# Fitting a nanobody to an acidic helical surface

A surface that mixes charged and greasy side chains poses a chemical problem. Covering hydrophobic groups is usually favorable, but stripping water from nearby charges is costly unless they find new partners. The target here, a DUF2267 domain-containing protein from Halostagnicola, offers such a site, with leucines, valines and aromatic rings set among acidic residues on its helices.

The target sequence: MERDEFYQTVEQRAELADREDAVDATRAVVRTLGEQLETDDAQRLHGELPEGIGDELTEGSDDERLSGEEFNQRIEKRATRVDTGDAETVAVAVVTTLLEHVDETERERLLERLEAFGYDELLEDIEAIDAG

The starting binder, a 122-residue nanobody: QVQLQESGGGLVQAGGSLRLSCAASGSLSGINIMGWYRQAPGKEREFVATIFVTGRTIYADSVKGRFTISRDNAKNTVYLQMNSLKPEDTAVYYCAVLDLLLLLFGKRERYWGQGTQVTVSS

The two are predicted to dock like this:
């Protein structure tokens, strides 16, 4: 997928006003996502993304554990053109577009990371039920 | 907004089988965890089974070997095949979905169905 097609898809999914909004939103989201990735994971994904977009992913990778609140706050701070009230909509549009672009192997790796968060949530449910 | 539509409940004799289905529609990403919980009269809701988008499954000990969870990712539908049913399986069964993409954004919203009654008579 070419960079212009990536931005156009994000623009359509998030119903953004123009291409400049899509570029701004993509940069904010991809940089924030990259901070949650180990360097190796970020570099593998970089190879599958358009050059400017992949660079944002790898620049700050730190394998940080961000809460969703911290995730949204960083996107809101980094976005200069996008309405902060729509940060979640923009983030969903960007991450969905990214997952469709990468090959099956890298998609599965990202899914496994997301499922680890879901597993922790499930364990809380089980523990609450057993403790009652 | 996510809507969950359950079906397949009913009355069955002990030793019998039922197959529950739950179709998810609405604003659900394709990246989710689907599962089943149940609540018997006078008891707290308990976990039954969960299936991840990757196909990994987890079962409560009380149903292992008797129940099988599966999913159709293209239809966002989860199934629960219940075999060798016992009177103690009598409960309202609830479908549940957790959107993993929204979890990244601090949205720990778990969506619940309205429930379907399963009654197992002796």

All structures and changes in binding here are computed, not measured. Residues are numbered sequentially along each chain, without an antibody numbering scheme. Each variant is compared with the parent sequence, meaning the best design so far.

1. In the binder's CDR3 loop, F105 rests against the target's F71 and A91. Would F105N make binding worse or better? Worse, by prediction, so the parent sequence stays. The variant cannot be placed reliably on the target, but a small polar amide is plausibly a poor substitute for a ring beside hydrophobic residues.

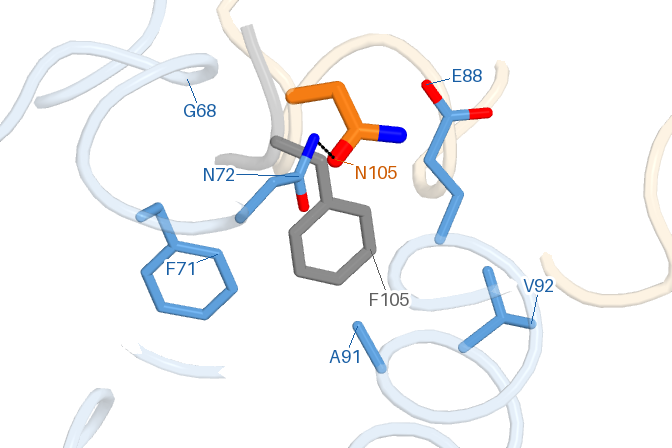
F105N among target residues F71, N72, E88 and A91, with the old side chain gray, the new one orange and the target's residues blue. Here and below, any dashes link polar atoms that lie close in one sampled model; the text goes by what most predictions agree on, which may be fewer bonds.

2. The binder's L28, in CDR1, has no lasting contact with the target. Would L28I bind better or worse than the parent sequence? Better, in the model, and the edit is kept. Isoleucine makes no lasting contact either, but the binder shifts: its F105 meets target E88, its K107 loses a salt bridge to that glutamate, and its L103 leaves target F117. These contacts do not explain the gain.

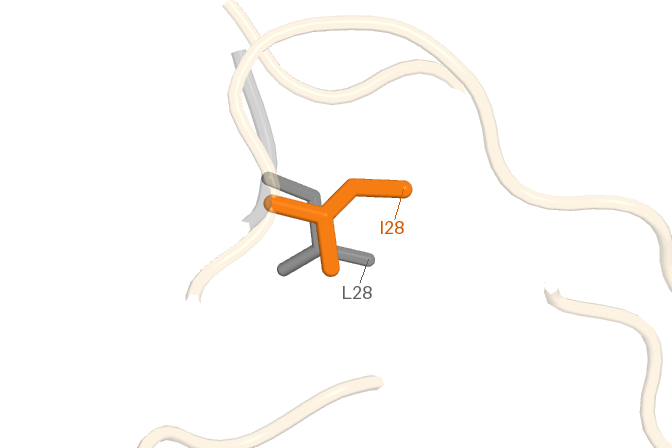
L28I, with the old binder overlaid on the new pose and no target residue near enough to draw.

3. R56, in the binder's CDR2, lies against the target's Y119. Is R56L an edit I'd regret ordering? No, predicted binding improves, and it is carried forward. Leucine keeps the tyrosine contact, while binder F52 gains target G118, the binder's V53 backbone hydrogen-bonds to target E115, and binder K107 recovers its salt bridge. Removing a long, charged side chain may let CDR2 settle more closely.

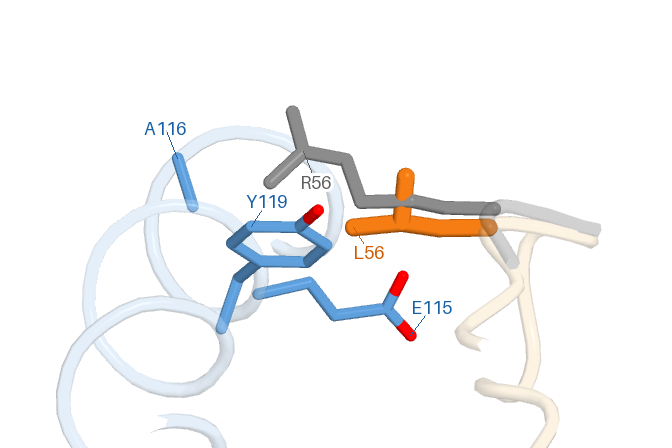
R56L beside target residues E115, A116 and Y119.

4. The binder's L102, in CDR3, touches the target's V92. Is L102D predicted to bind more strongly? No, it appears comparable and is not kept. Aspartate only grazes the valine, binder L101 gains target T96, and binder K107 loses its salt bridge. Tolerance of a charge suggests that this position lies at the rim of the interface.

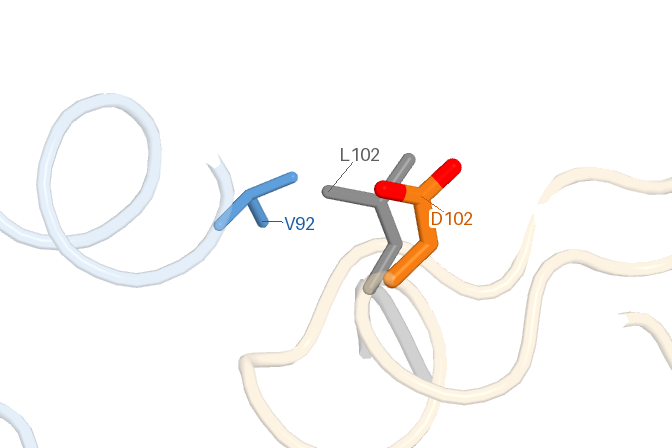
L102D next to target residue V92.

5. In the binder's CDR3, L98 brushes target L122, while F105 contacts target F71, N72, E88 and A91. Does combining L98M and F105D weaken or strengthen binding? It weakens predicted binding greatly, and both edits are dropped. No dependable arrangement of the complex emerges. Burying a carboxylate at 105 is a likely cost, consistent with F105N, but the two edits cannot be separated.

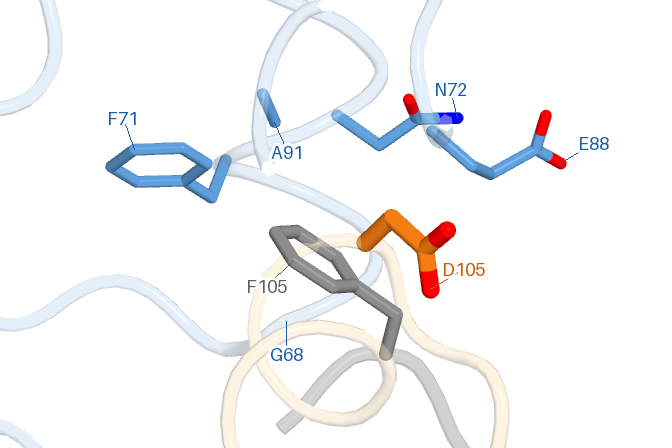
F105D with target residues G68, F71, N72, E88 and A91.

6. The binder's R110, late in CDR3, forms a salt bridge with the target's D125. Would R110Y make this a worse binder or a better one? A better one, as computed, and it joins the parent sequence. Tyrosine hydrogen-bonds to the same aspartate, while binder L56 gains target E115 and binder I31 loses target L99. A neutral partner may be cheaper to draw out of water than arginine.

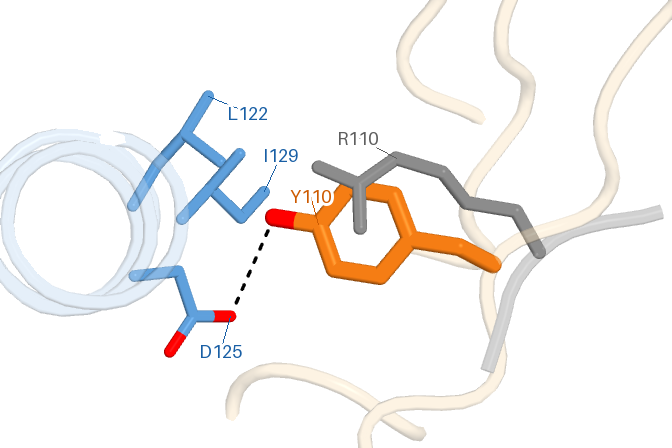
R110Y near target residues L122, D125 and I129.

7. F52, in the binder's CDR2, covers the target's E115, G118 and Y119. Would F52R bind better or worse than the parent sequence? Far worse, the prediction says, so phenylalanine stays. The variant's position on the target is uncertain. Despite the nearby glutamate, this spot probably needs a flat, nonpolar face against the helix.

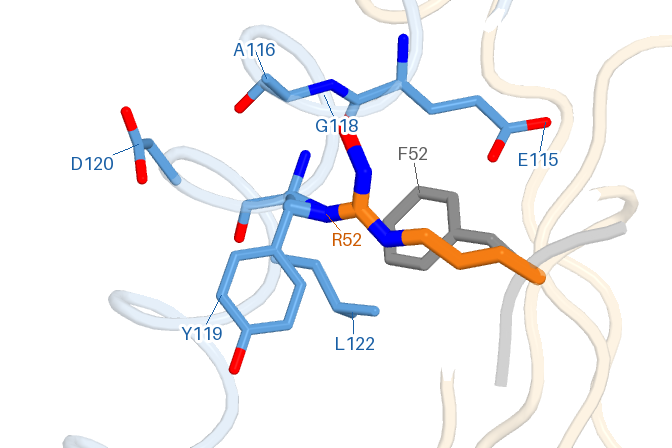
F52R with target residues E115, G118, Y119 and L122.

8. The binder's L56 now touches the target's E115 and Y119. Would I regret ordering L56A? Not really; predicted binding is about unchanged, though leucine is retained. Alanine has no persistent target contact, and binder T54 loses target L111. The earlier gain at 56 may therefore owe more to removing arginine than to adding leucine.

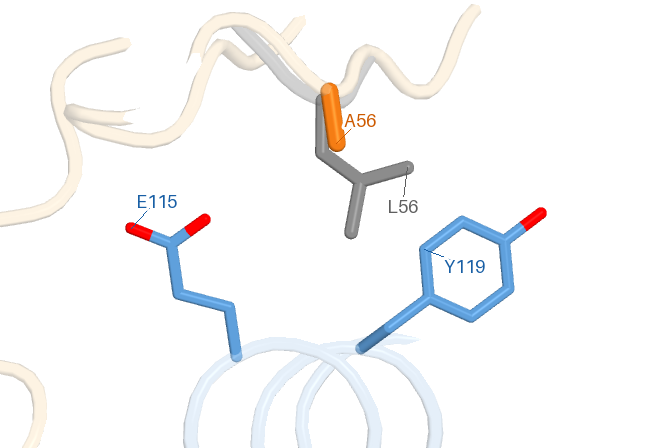
L56A beside target residues E115 and Y119.

9. The binder's F105 sits among target F71, E88, A91, V92 and V95, with a backbone hydrogen bond to target N72, while binder K107 now has no regular partner on the target. Is F105W with K107R predicted to bind more strongly? Yes, it appears to, and both edits are kept. Tryptophan retains that bond and target F71, A91 and V95, trading E88 and V92 for L114. Arginine only skims target E88. The larger ring may fill the hydrophobic space better, although neither edit is tested alone.

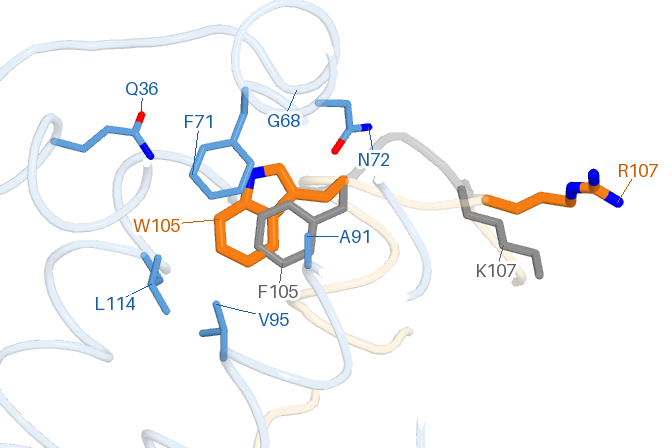
F105W and K107R, with target residues including F71, N72, V95 and L114.

10. L100, in the binder's CDR3, nestles against the target's L114 and E115. Does L100Y weaken or strengthen binding? It sharply weakens modelled binding and is set aside. Tyrosine hydrogen-bonds to the target backbone at L114, E115 and G118, but binder F52 loses target G118 and Y119, and binder T50 loses target L122. The bulky ring seems to crowd out CDR2, at a cost the new bonds cannot repay.

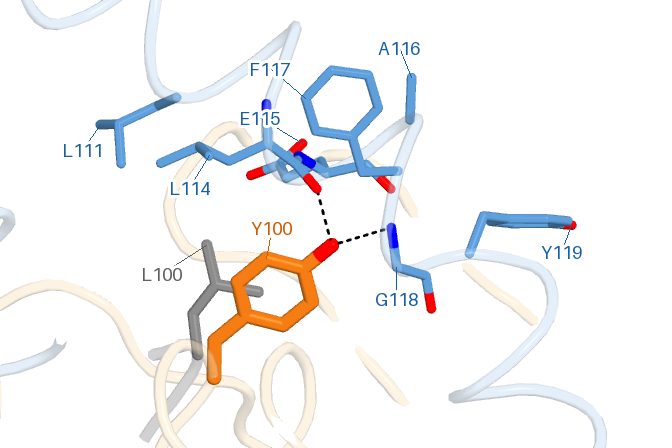
L100Y among target residues L114, E115, G118 and Y119.

11. The binder thus keeps L100 against target L114 and E115. Would the smaller L100T make binding worse or better? Much worse, by prediction, and the parent sequence stands. Threonine makes no sustained target contact, and binder L101 loses target T96. A short, polar side chain probably leaves the leucine's space unfilled.

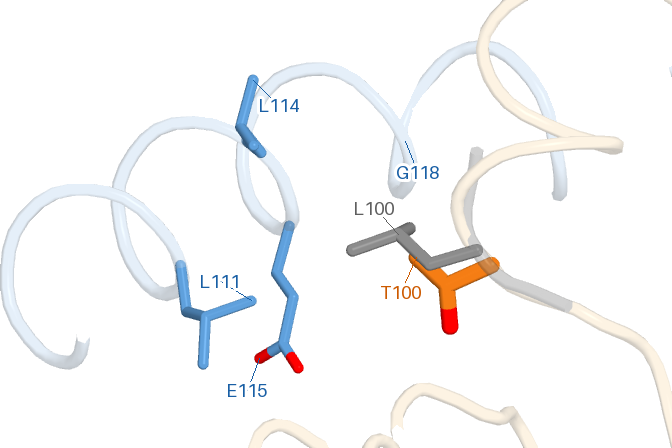
L100T with target residues L111, L114, E115 and G118.

12. Further along CDR3, the binder's L104 leans on the target's L114 and F117. Would L104N bind better or worse than the parent sequence? Far worse, as modelled, so it is discarded. There is no trustworthy structure from which to read new contacts. Asparagine is close to leucine in size, which points to polarity as the likely problem.

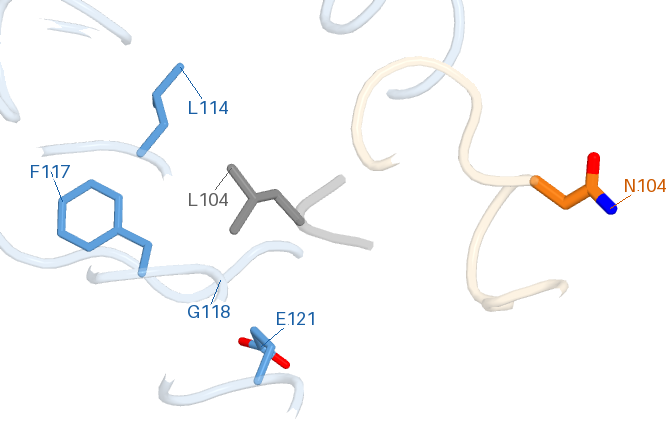
L104N, overlaid on the earlier design's pose, near target residues L114, F117, G118 and E121.

13. Back at the binder's L100, which contacts target L114 and E115, is L100V an order I'd regret? Probably; predicted binding gets much worse, and leucine stays. Valine scarcely reaches target L114, binder W105 loses that residue, and binder L101 loses target T96. Hydrophobicity alone seems insufficient here, since valine, like threonine, is short and branches close to the backbone.

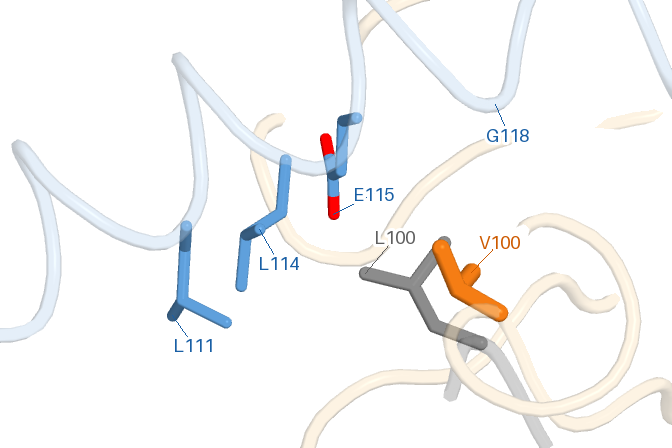
L100V with target residues L111, L114, E115 and G118.

14. The binder's G30, in CDR1, has no side chain and no consistent target contact. Is G30W predicted to bind more strongly? Yes, it appears stronger and becomes the parent sequence. Tryptophan lies against target L99, E100, R107 and L111 and hydrogen-bonds to E100, while binder I31 exchanges target L111 for T96. The indole probably suits this mixed patch by offering both a broad nonpolar face and a hydrogen-bond donor.

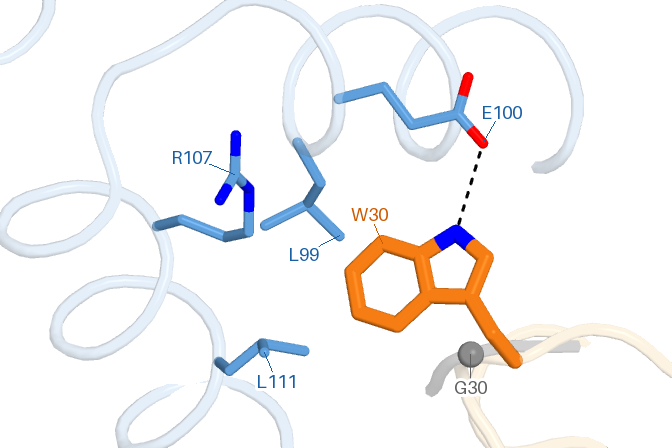
G30W with target residues L99, E100, R107 and L111.

15. In CDR2, the binder's L56 still meets target E115 and Y119. Does L56I weaken or strengthen binding? Neither; computed binding holds steady, and the edit is not adopted. Isoleucine keeps only the tyrosine contact, and target L111 gains binder V53 while losing binder W30. As with alanine, the exact shape at 56 seems to matter little.

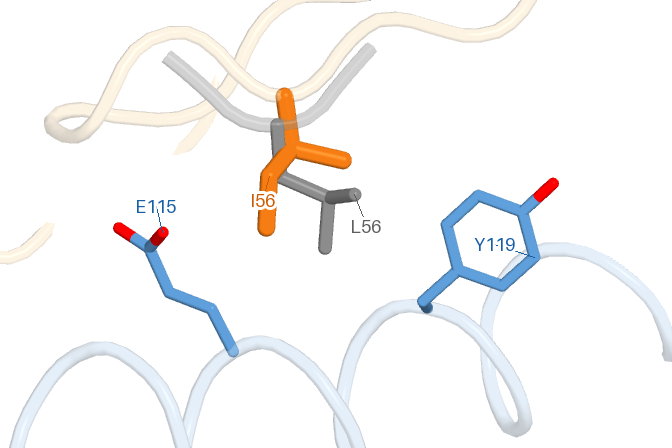
L56I beside target residues E115 and Y119.

16. With the binder's L100 still on target L114 and E115, would L100M make binding worse or better? Neither, according to the prediction, so the parent sequence is unchanged. Methionine preserves both contacts. Its flexible, nonpolar chain probably supplies the reach that valine and threonine lack, without tyrosine's rigid bulk.

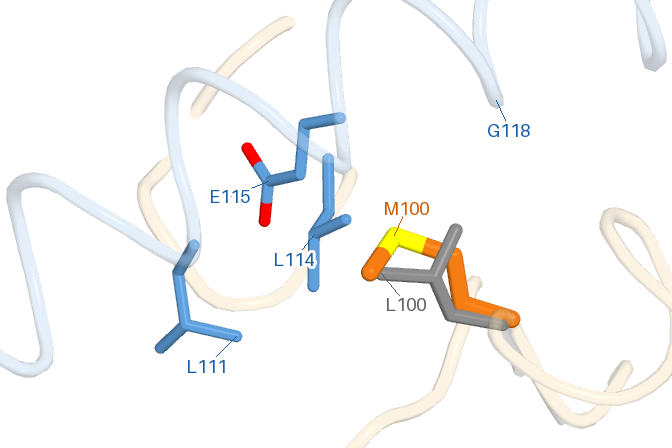
L100M with target residues L111, L114, E115 and G118.

17. The binder's F52 spans target E115, G118, Y119 and L122, and its L104 touches target L114 and F117. Would F52L with L104A bind better or worse than the parent sequence? Far worse, in the model, and neither is kept. On the target, the new leucine retains only E115 and the alanine only L114. Lost hydrophobic coverage is the likely cause, though each edit's share is unknown.

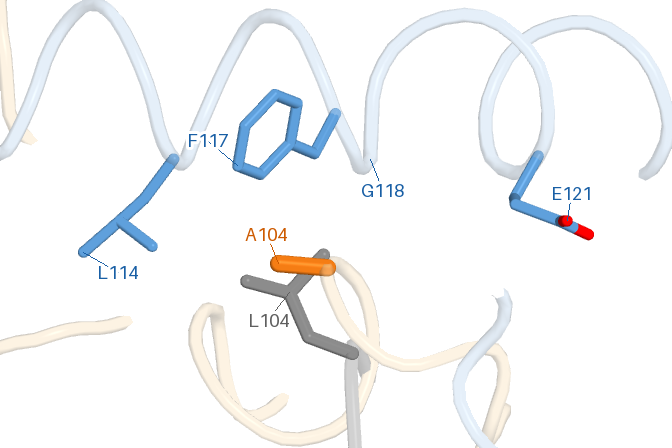
L104A near target residues L114, F117, G118 and E121.

The best design overall is variant 14, which carries L28I, G30W, R56L, F105W, K107R and R110Y. It is predicted to bind far better than the starting nanobody, and its interface is modelled with confidence.

Its sequence: QVQLQESGGGLVQAGGSLRLSCAASGSISWINIMGWYRQAPGKEREFVATIFVTGLTIYADSVKGRFTISRDNAKNTVYLQMNSLKPEDTAVYYCAVLDLLLLLWGRREYYWGQGTQVTVSS

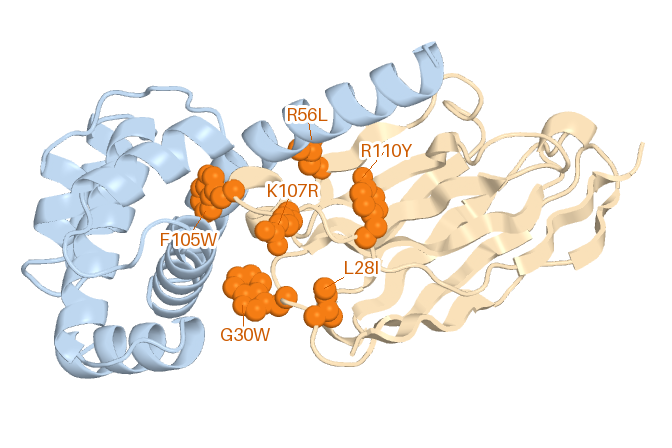
The final complex, with the target pale blue, the binder pale orange and the side chains that differ from the start as orange spheres.

So what does this target want from a binder? For all its acidity, the predictions favor well-fitted hydrophobic side chains. In CDR3, they favor leucine or methionine at 100 against target L114 and E115, leucine at 104 against target L114 and F117, and an aromatic ring at 105 beside target F71 and V95. The other loops extend that coverage, with binder F52 across target G118 and Y119 and binder W30 on the patch around target L99 and L111.

Polar contacts surround this modelled core: binder V53 and T54 hydrogen-bond to target E115, and binder R108 forms salt bridges with target E121 and D125, though no variant edits those positions. Positive charge is not automatically helpful, since tyrosine is favored over arginine at binder position 110, and leucine over arginine at 56, where alanine and isoleucine do about as well. Binder position 102 tolerates even aspartate. The predictions argue against small polar residues at binder positions 104 and 105, arginine at 52, shrinking 52 and 104 together, and either a short branched side chain or a bulky ring at 100.